Client: The target is dynein axonemal light chain 1: MAKATTIKEALARWEEKASQKPSEAKEIKLYAQIPPIEKMDASLSMLANCEKLSLSTNCIEKIANLNGLKNLRILSLGRNNIKNLNGLVPQ

The starting nanobody, numbered sequentially along its chain, is: EVQLVESGGGLVQPGRSLTLSCAASGSLSGVYVTGWYRQAPGKQRELVAAILDEITQYADSVKGRFTISRDNAKNSIYLQMNSLRPEDTALYYCARFNVARPSIVYWGQGTQVTVSS

Computed backbone of the complex, before any changes:
């Protein structure tokens, strides 16, 4: 069973292709990873300058760990496994 | 500063429908969760429905009867309330927060919905 791509691994792959540090980037595209990303983990906190983040076309189930992305303006989460907003929306 | 203005409340008979509207003064970009809460007299405020992009969440008590939707061109969120029951009687509030700053929540003033014979 293939192990899910972590946010850290996806960012390392992105950095190699973009020749730019994730912490300095304003736009980061992590869509359609192979194997798909399953968890929005704390590695997202390194994206302090990110204004546009795409995580579409993965297998994410829960929205989490965005509270440090103070410049975030655009978030793409289409084609994932998110069924509800539990843990994000106060009951 | 974001302003939220609710409308569409009123008095209706059980089994009827109402549509609530919430107009926002700011953008409804994909980083904002927008939703509806309600508070009946003597009860705590409770979530009714919320939306982020295409993802929705509903309270169990309203699933199948209420539908939240968004019109980005009008900066507006709607709550279609079908098959209304007396227990849906409450003050309905529109609320909004940025997913990156979830502790800062903007509230409207509320619109009253009364379901009675």

Consultant: All structures and binding outcomes here are computed predictions, not measurements.

Client: The first candidate is A50->Y/V99->Y in the binder. What happens?

Consultant: A50, in CDR2, rests against target V89, and V99, in CDR3, against target L66 and L88. The pair is predicted to impair binding severely, so the starting design remains the parent. The model cannot place this binder reliably. A tyrosine may be too bulky for one of these hydrophobic sites, but the blame cannot be assigned to either.

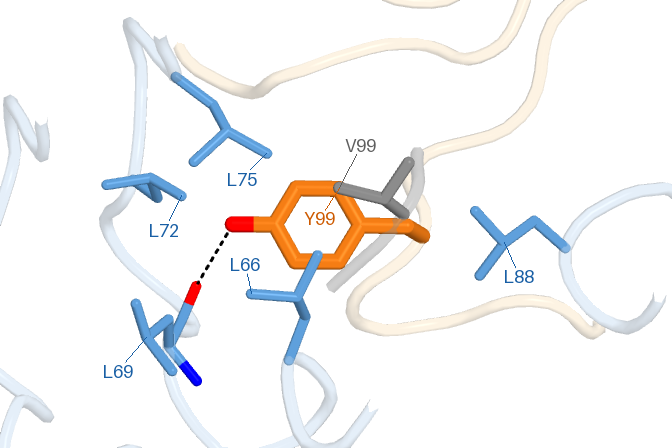
V99->Y near target L66, L69, L72, L75 and L88, with the old side chain gray, the new one orange and target residues blue. Here and below, any dashes link polar atoms that lie close in one sampled model; a bond that most other predictions lack is treated as absent in the text.

Client: What about F97->Y?

Consultant: F97, in CDR3, lies against target L88, V89 and P90. This candidate ranks lower. Y97 hydrogen-bonds to the L88 backbone but leaves P90, while binder V33 and V99 both lose L88. The new polar bond apparently does not repay the lost hydrophobic contact.

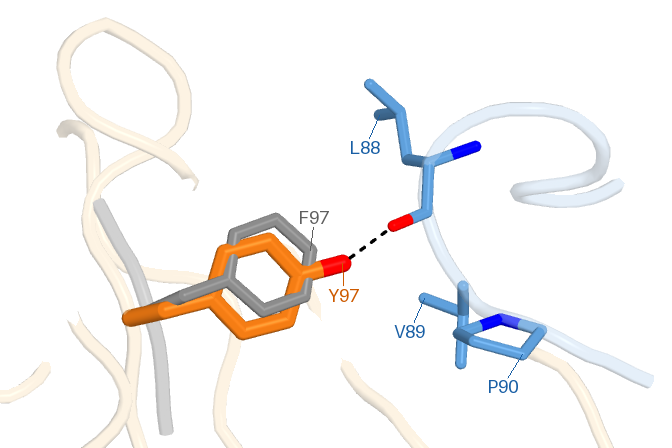
F97->Y beside target L88, V89 and P90.

Client: How does G30->T/V31->T fare in CDR1?

Consultant: G30 only grazes target L75, while V31 sits against target L72, R73 and I74. Predicted binding is essentially unchanged, and the parent stays. T31 keeps the same neighbours, probably because threonine is branched like valine and similar in size. T30 remains peripheral, and a backbone hydrogen bond appears between binder A100 and target G68 without evident benefit.

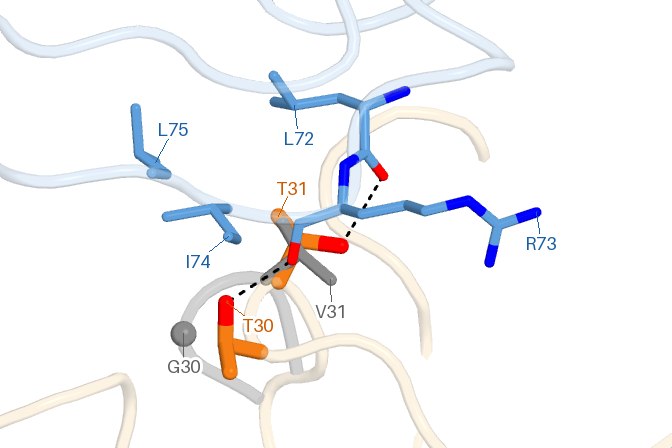
G30->T/V31->T with target L72, R73, I74 and L75.

Client: And F97->Y/V99->S?

Consultant: Between them, F97 and V99 cover target L66, L88, V89 and P90. The candidate is expected to be a much weaker binder, and its placement is too uncertain to read contacts from. Since F97->Y alone costs less, serine probably adds to the damage by putting a small polar group against leucines.

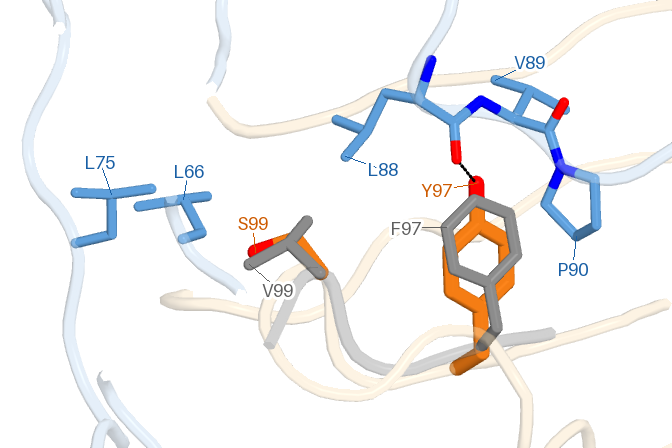
F97->Y/V99->S among target L66, L75, L88, V89 and P90.

Client: What comes of A50->F/P102->L?

Consultant: A50 meets target V89, and P102, in CDR3, just brushes target N67. The pair ranks about level with the parent and is not kept. F50 still meets V89, and L102 reaches target L88, but binder V33 and F97 lose that leucine. This looks like an exchange of contacts with no net gain.

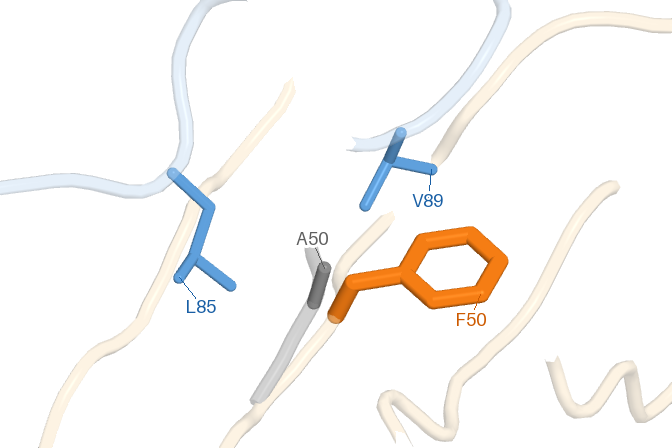
A50->F next to target L85 and V89.

Client: Does T56->N matter?

Consultant: T56, in CDR2, has only glancing contact with target K83 and N84. The ranking hardly moves, so threonine stays. N56 is just as loosely engaged, which suggests that either small polar residue suits this edge position.

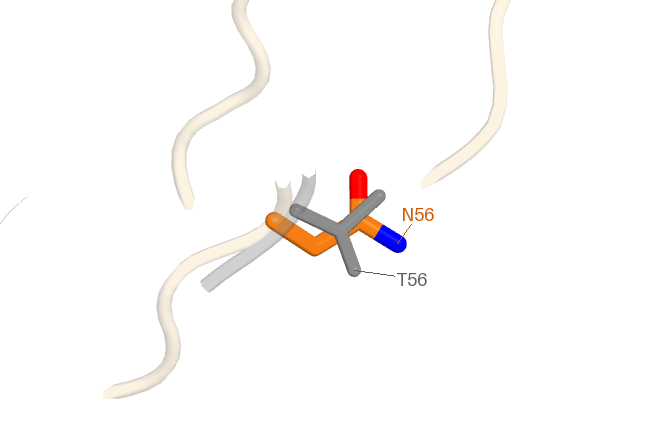
T56->N, with no target residue near enough to be drawn.

Client: What does A50->L do?

Consultant: The alanine's partner is target V89. Leucine is predicted to leave binding much the same and is not adopted. L50 adds target L85, and binder V105 reaches target P90. However, binder Y37 loses its hydrogen bond to the P90 backbone, and binder V33 and V99 lose target L88. There seems to be room for a larger side chain, with gains and losses cancelling.

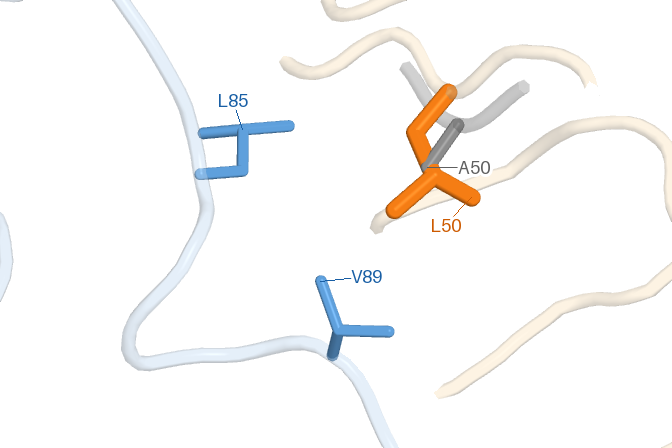
A50->L with target L85 and V89.

Client: How about Q57->Y?

Consultant: Q57, in CDR2, leans on target L85 and hydrogen-bonds to the backbones of L85 and N86, as well as to the N86 side chain. The mutation is predicted to impair binding. Y57 lies against target N84 and L85 without those bonds, and binder V33 and V99 lose target L88. Glutamine's flexible amide can both donate and accept hydrogen bonds, in a geometry that tyrosine probably cannot copy.

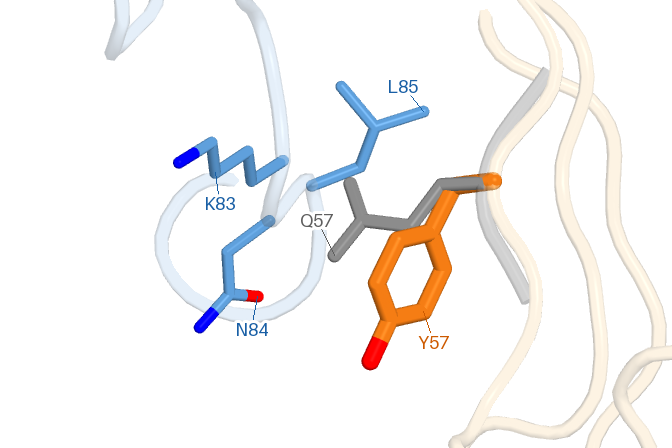
Q57->Y near target K83, N84 and L85, with the old binder laid onto the new pose.

Client: And L52->I, also in CDR2?

Consultant: L52 touches target L85. The candidate ranks about the same, leaving the parent in place. I52 retains L85, although binder I55 loses target N84. The two isomers seem to offer equally suitable hydrophobic surfaces.

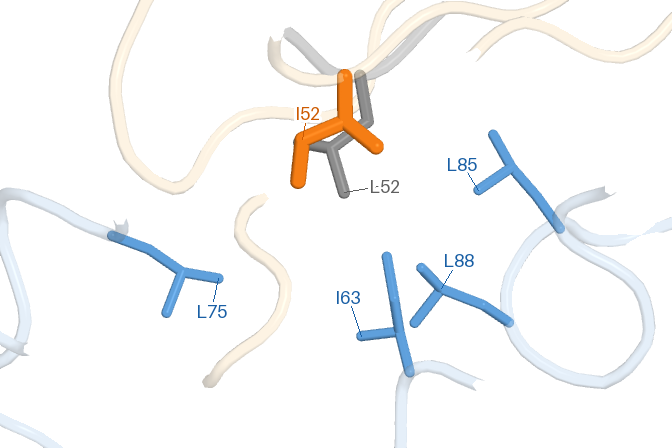
L52->I among target I63, L75, L85 and L88.

Client: What is the effect of N98->T?

Consultant: N98, in CDR3, only skims target L72. No real change in binding is predicted, and the mutation is left behind. T98 has no consistent target contact. Elsewhere, gains such as a hydrogen bond from binder D53 to the target L77 backbone may offset losses, which include the contacts of binder L47 and A50 with target V89.

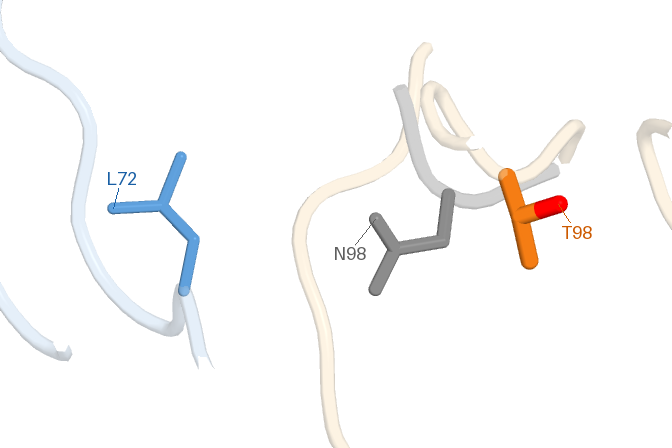
N98->T near target L72.

Client: How does F97->I compare?

Consultant: The phenylalanine spans target L88, V89 and P90. Isoleucine is predicted to improve binding, and this candidate becomes the parent. I97 itself keeps only P90, and some CDR2 contacts go. But binder V31 gains target L75, while binder R45 and D53 hydrogen-bond to the backbones of target Q91 and L77, respectively. A smaller hydrophobic residue may let the surrounding interface settle more favorably.

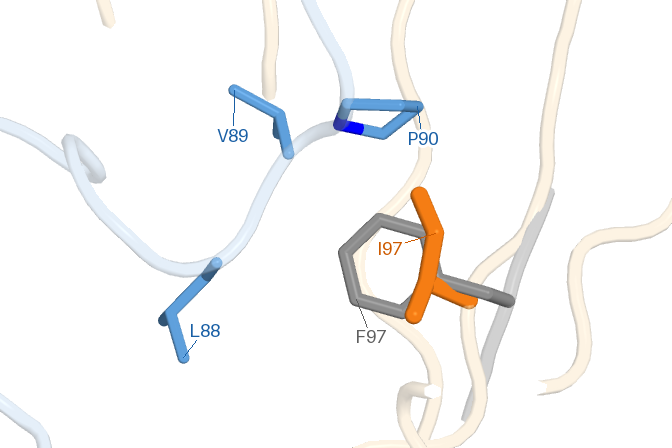
F97->I beside target L88, V89 and P90.

Client: On that parent, what does A100->V give?

Consultant: A100, in CDR3, touches target L69 and shares a backbone hydrogen bond with target G68. The candidate is expected to be a weaker binder and is set aside. V100 contacts target N67, L69 and L72, but the G68 bond disappears, as do the contacts of binder R45 with target Q91, V31 with L75, and R101 with K70. Those losses may outweigh the extra packing along CDR3.

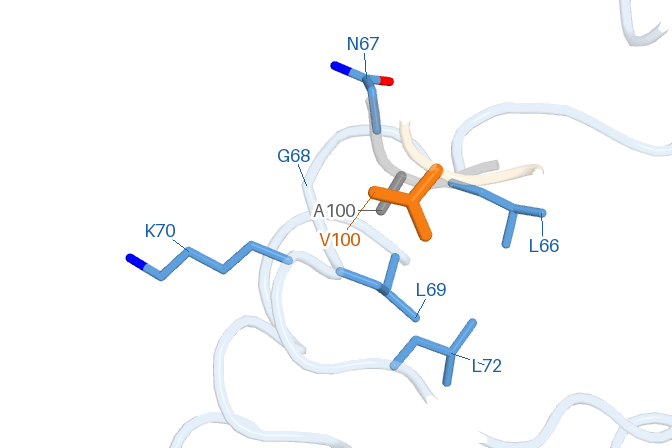
A100->V with target L66, N67, G68, L69, K70 and L72.

Client: What about S29->Y/V31->Y?

Consultant: In this parent, S29 merely grazes target R73, and V31 lies along target L72 through L75. The pair ranks lower. Y29 hydrogen-bonds to target N71, and Y31 to the backbones of L72 and L75. Meanwhile binder A100 loses target G68 and L69, and binder R45 loses target Q91. Fitting large rings into CDR1 may disturb other parts of the interface, though this candidate does not separate their effects.

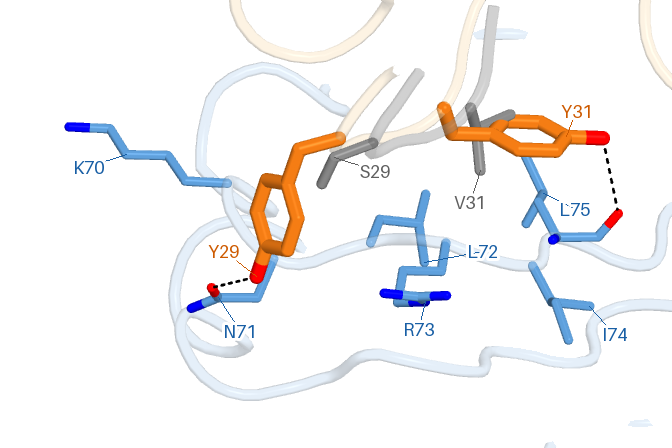
S29->Y/V31->Y along target K70 through L75.

Client: And A100->V/V105->K together?

Consultant: A100 has its G68 bond and L69 contact on the target, while V105, in CDR3, lightly brushes target P90. This candidate ranks higher and becomes the parent, carrying F97->I with it. V100 nestles among target L66, N67, L69 and L72, and binder D53 gains contact with target S76 and a hydrogen bond to the G78 backbone. Since A100->V alone ranks lower, V105->K makes the difference in this pairing. Yet K105 has no lasting contact with the target, so how it helps is unexplained.

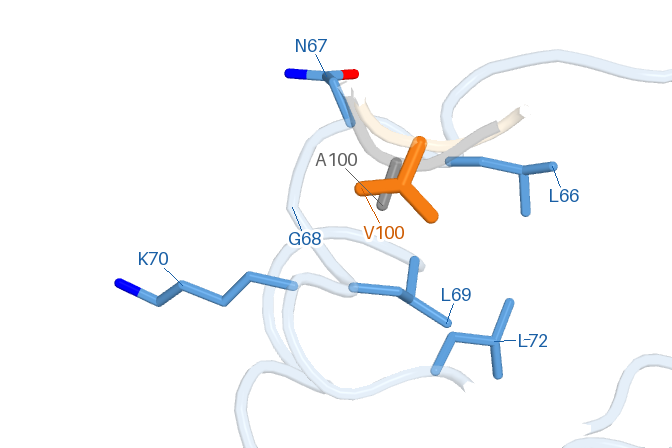
A100->V beside target L66, N67, G68, L69, K70 and L72.

Client: What happens with I55->V?

Consultant: I55, in CDR2, sits against target L77, I82 and L85. Predicted binding is about equal, and isoleucine stays. The shorter V55 gives up L77 but holds I82 and L85, which appears to be enough.

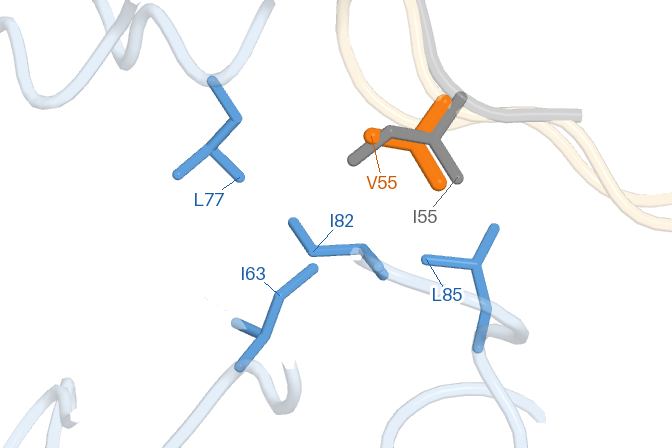
I55->V among target I63, L77, I82 and L85.

Client: How does S29->N/A50->I do?

Consultant: S29 now has no stable partner on the target, and A50 touches target V89. The pair ranks alongside the parent and is not carried forward. N29 is also unengaged, I50 adds target L85, and binder I97 picks up V89. As with leucine, more hydrophobic bulk at position 50 seems to be accepted without reward.

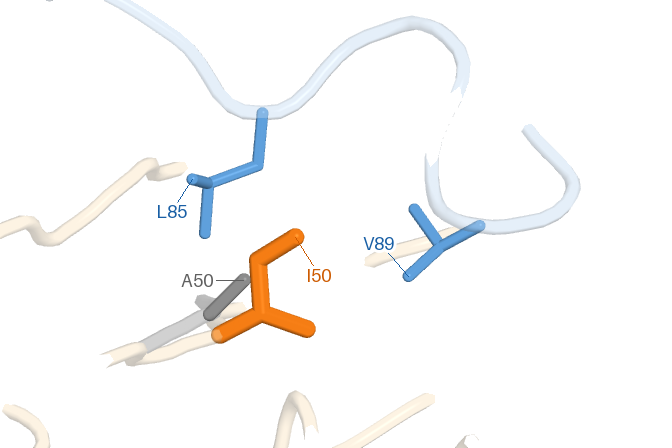
A50->I next to target L85 and V89.

Client: What about V31->F/I97->W?

Consultant: V31 runs along target L72 through L75, and I97 rests on target P90. This is expected to be a far weaker binder. F31 keeps only L75. W97 touches target V89 and P90 and hydrogen-bonds to the L88 backbone, but binder V33, Y37 and D53 lose their packing against target L88, P90 and S76, respectively. Crowding by the rings is a plausible cause, though neither mutation can be singled out.

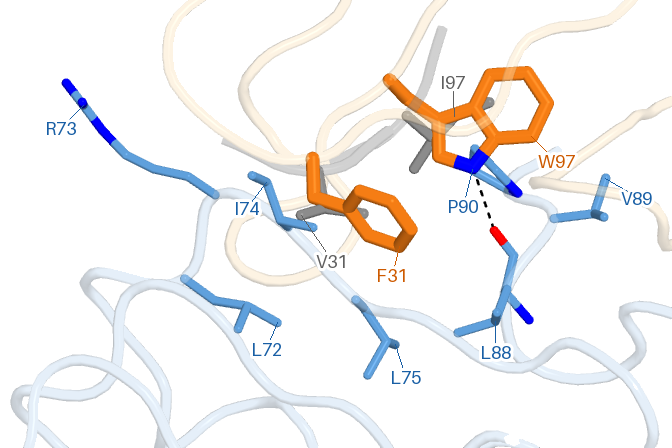
V31->F/I97->W with target L72 through L75 and L88 through P90.

Client: And V31->Y by itself?

Consultant: The valine again contacts target L72, R73, I74 and L75. Tyrosine is predicted to impair binding, so the parent stands. Y31 adds a hydrogen bond to the L75 backbone but loses L72. Given that threonine is tolerated and every candidate with a ring here ranks lower, this stretch of the target probably suits a compact, branched side chain.

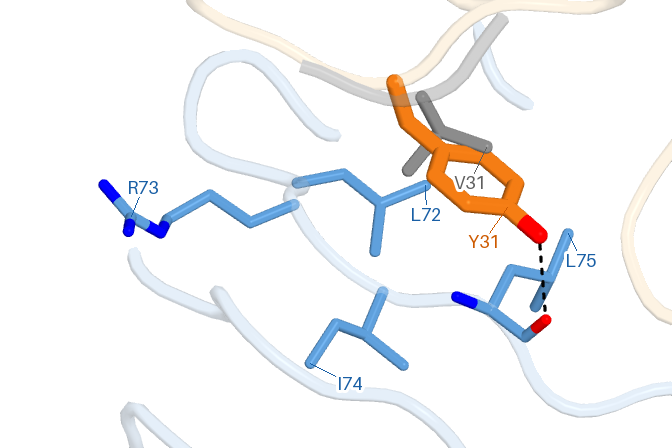
V31->Y against target L72, R73, I74 and L75.

Client: Which design ranks highest overall?

Consultant: It is F97->I/A100->V/V105->K, which is expected to be a much stronger binder than the starting design and has a confidently predicted interface. Its sequence is: EVQLVESGGGLVQPGRSLTLSCAASGSLSGVYVTGWYRQAPGKQRELVAAILDEITQYADSVKGRFTISRDNAKNSIYLQMNSLRPEDTALYYCARINVVRPSIKYWGQGTQVTVSS

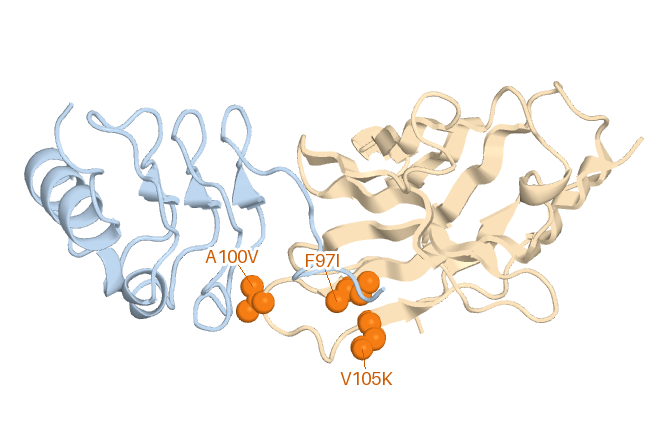
The whole final complex, with the target pale blue, the binder pale orange and the side chains that differ from the start as orange spheres.

Client: So what does this target want from a binder?

Consultant: The predictions favor modestly sized aliphatic side chains across its hydrophobic surface. In CDR1, binder V31 covers target L72 through L75, and V33 meets target L88 and V89. In CDR2, binder L52 and I55 share target L85. In CDR3, binder I97 sits on target P90, V99 on target L66, and V100 in the adjoining target loop, although V100 is favored only in company with K105.

Around these, the favored polar residues mostly bond to the target's backbone: binder Y37 to P90, R45 to Q91, D53 to L77 and G78, and Q57 to L85, with a further bond to the N86 side chain. Conservative mutations at binder positions 52, 55 and 56 make little difference, as do larger hydrophobic residues at 50.

The predictions disfavor aromatic rings at binder positions 31 and 97 and tyrosine in place of Q57. They also argue for keeping V99, although it is only ever changed alongside another residue. A new hydrogen bond or a larger contact patch tends not to pay here when it costs the surrounding interface its fit.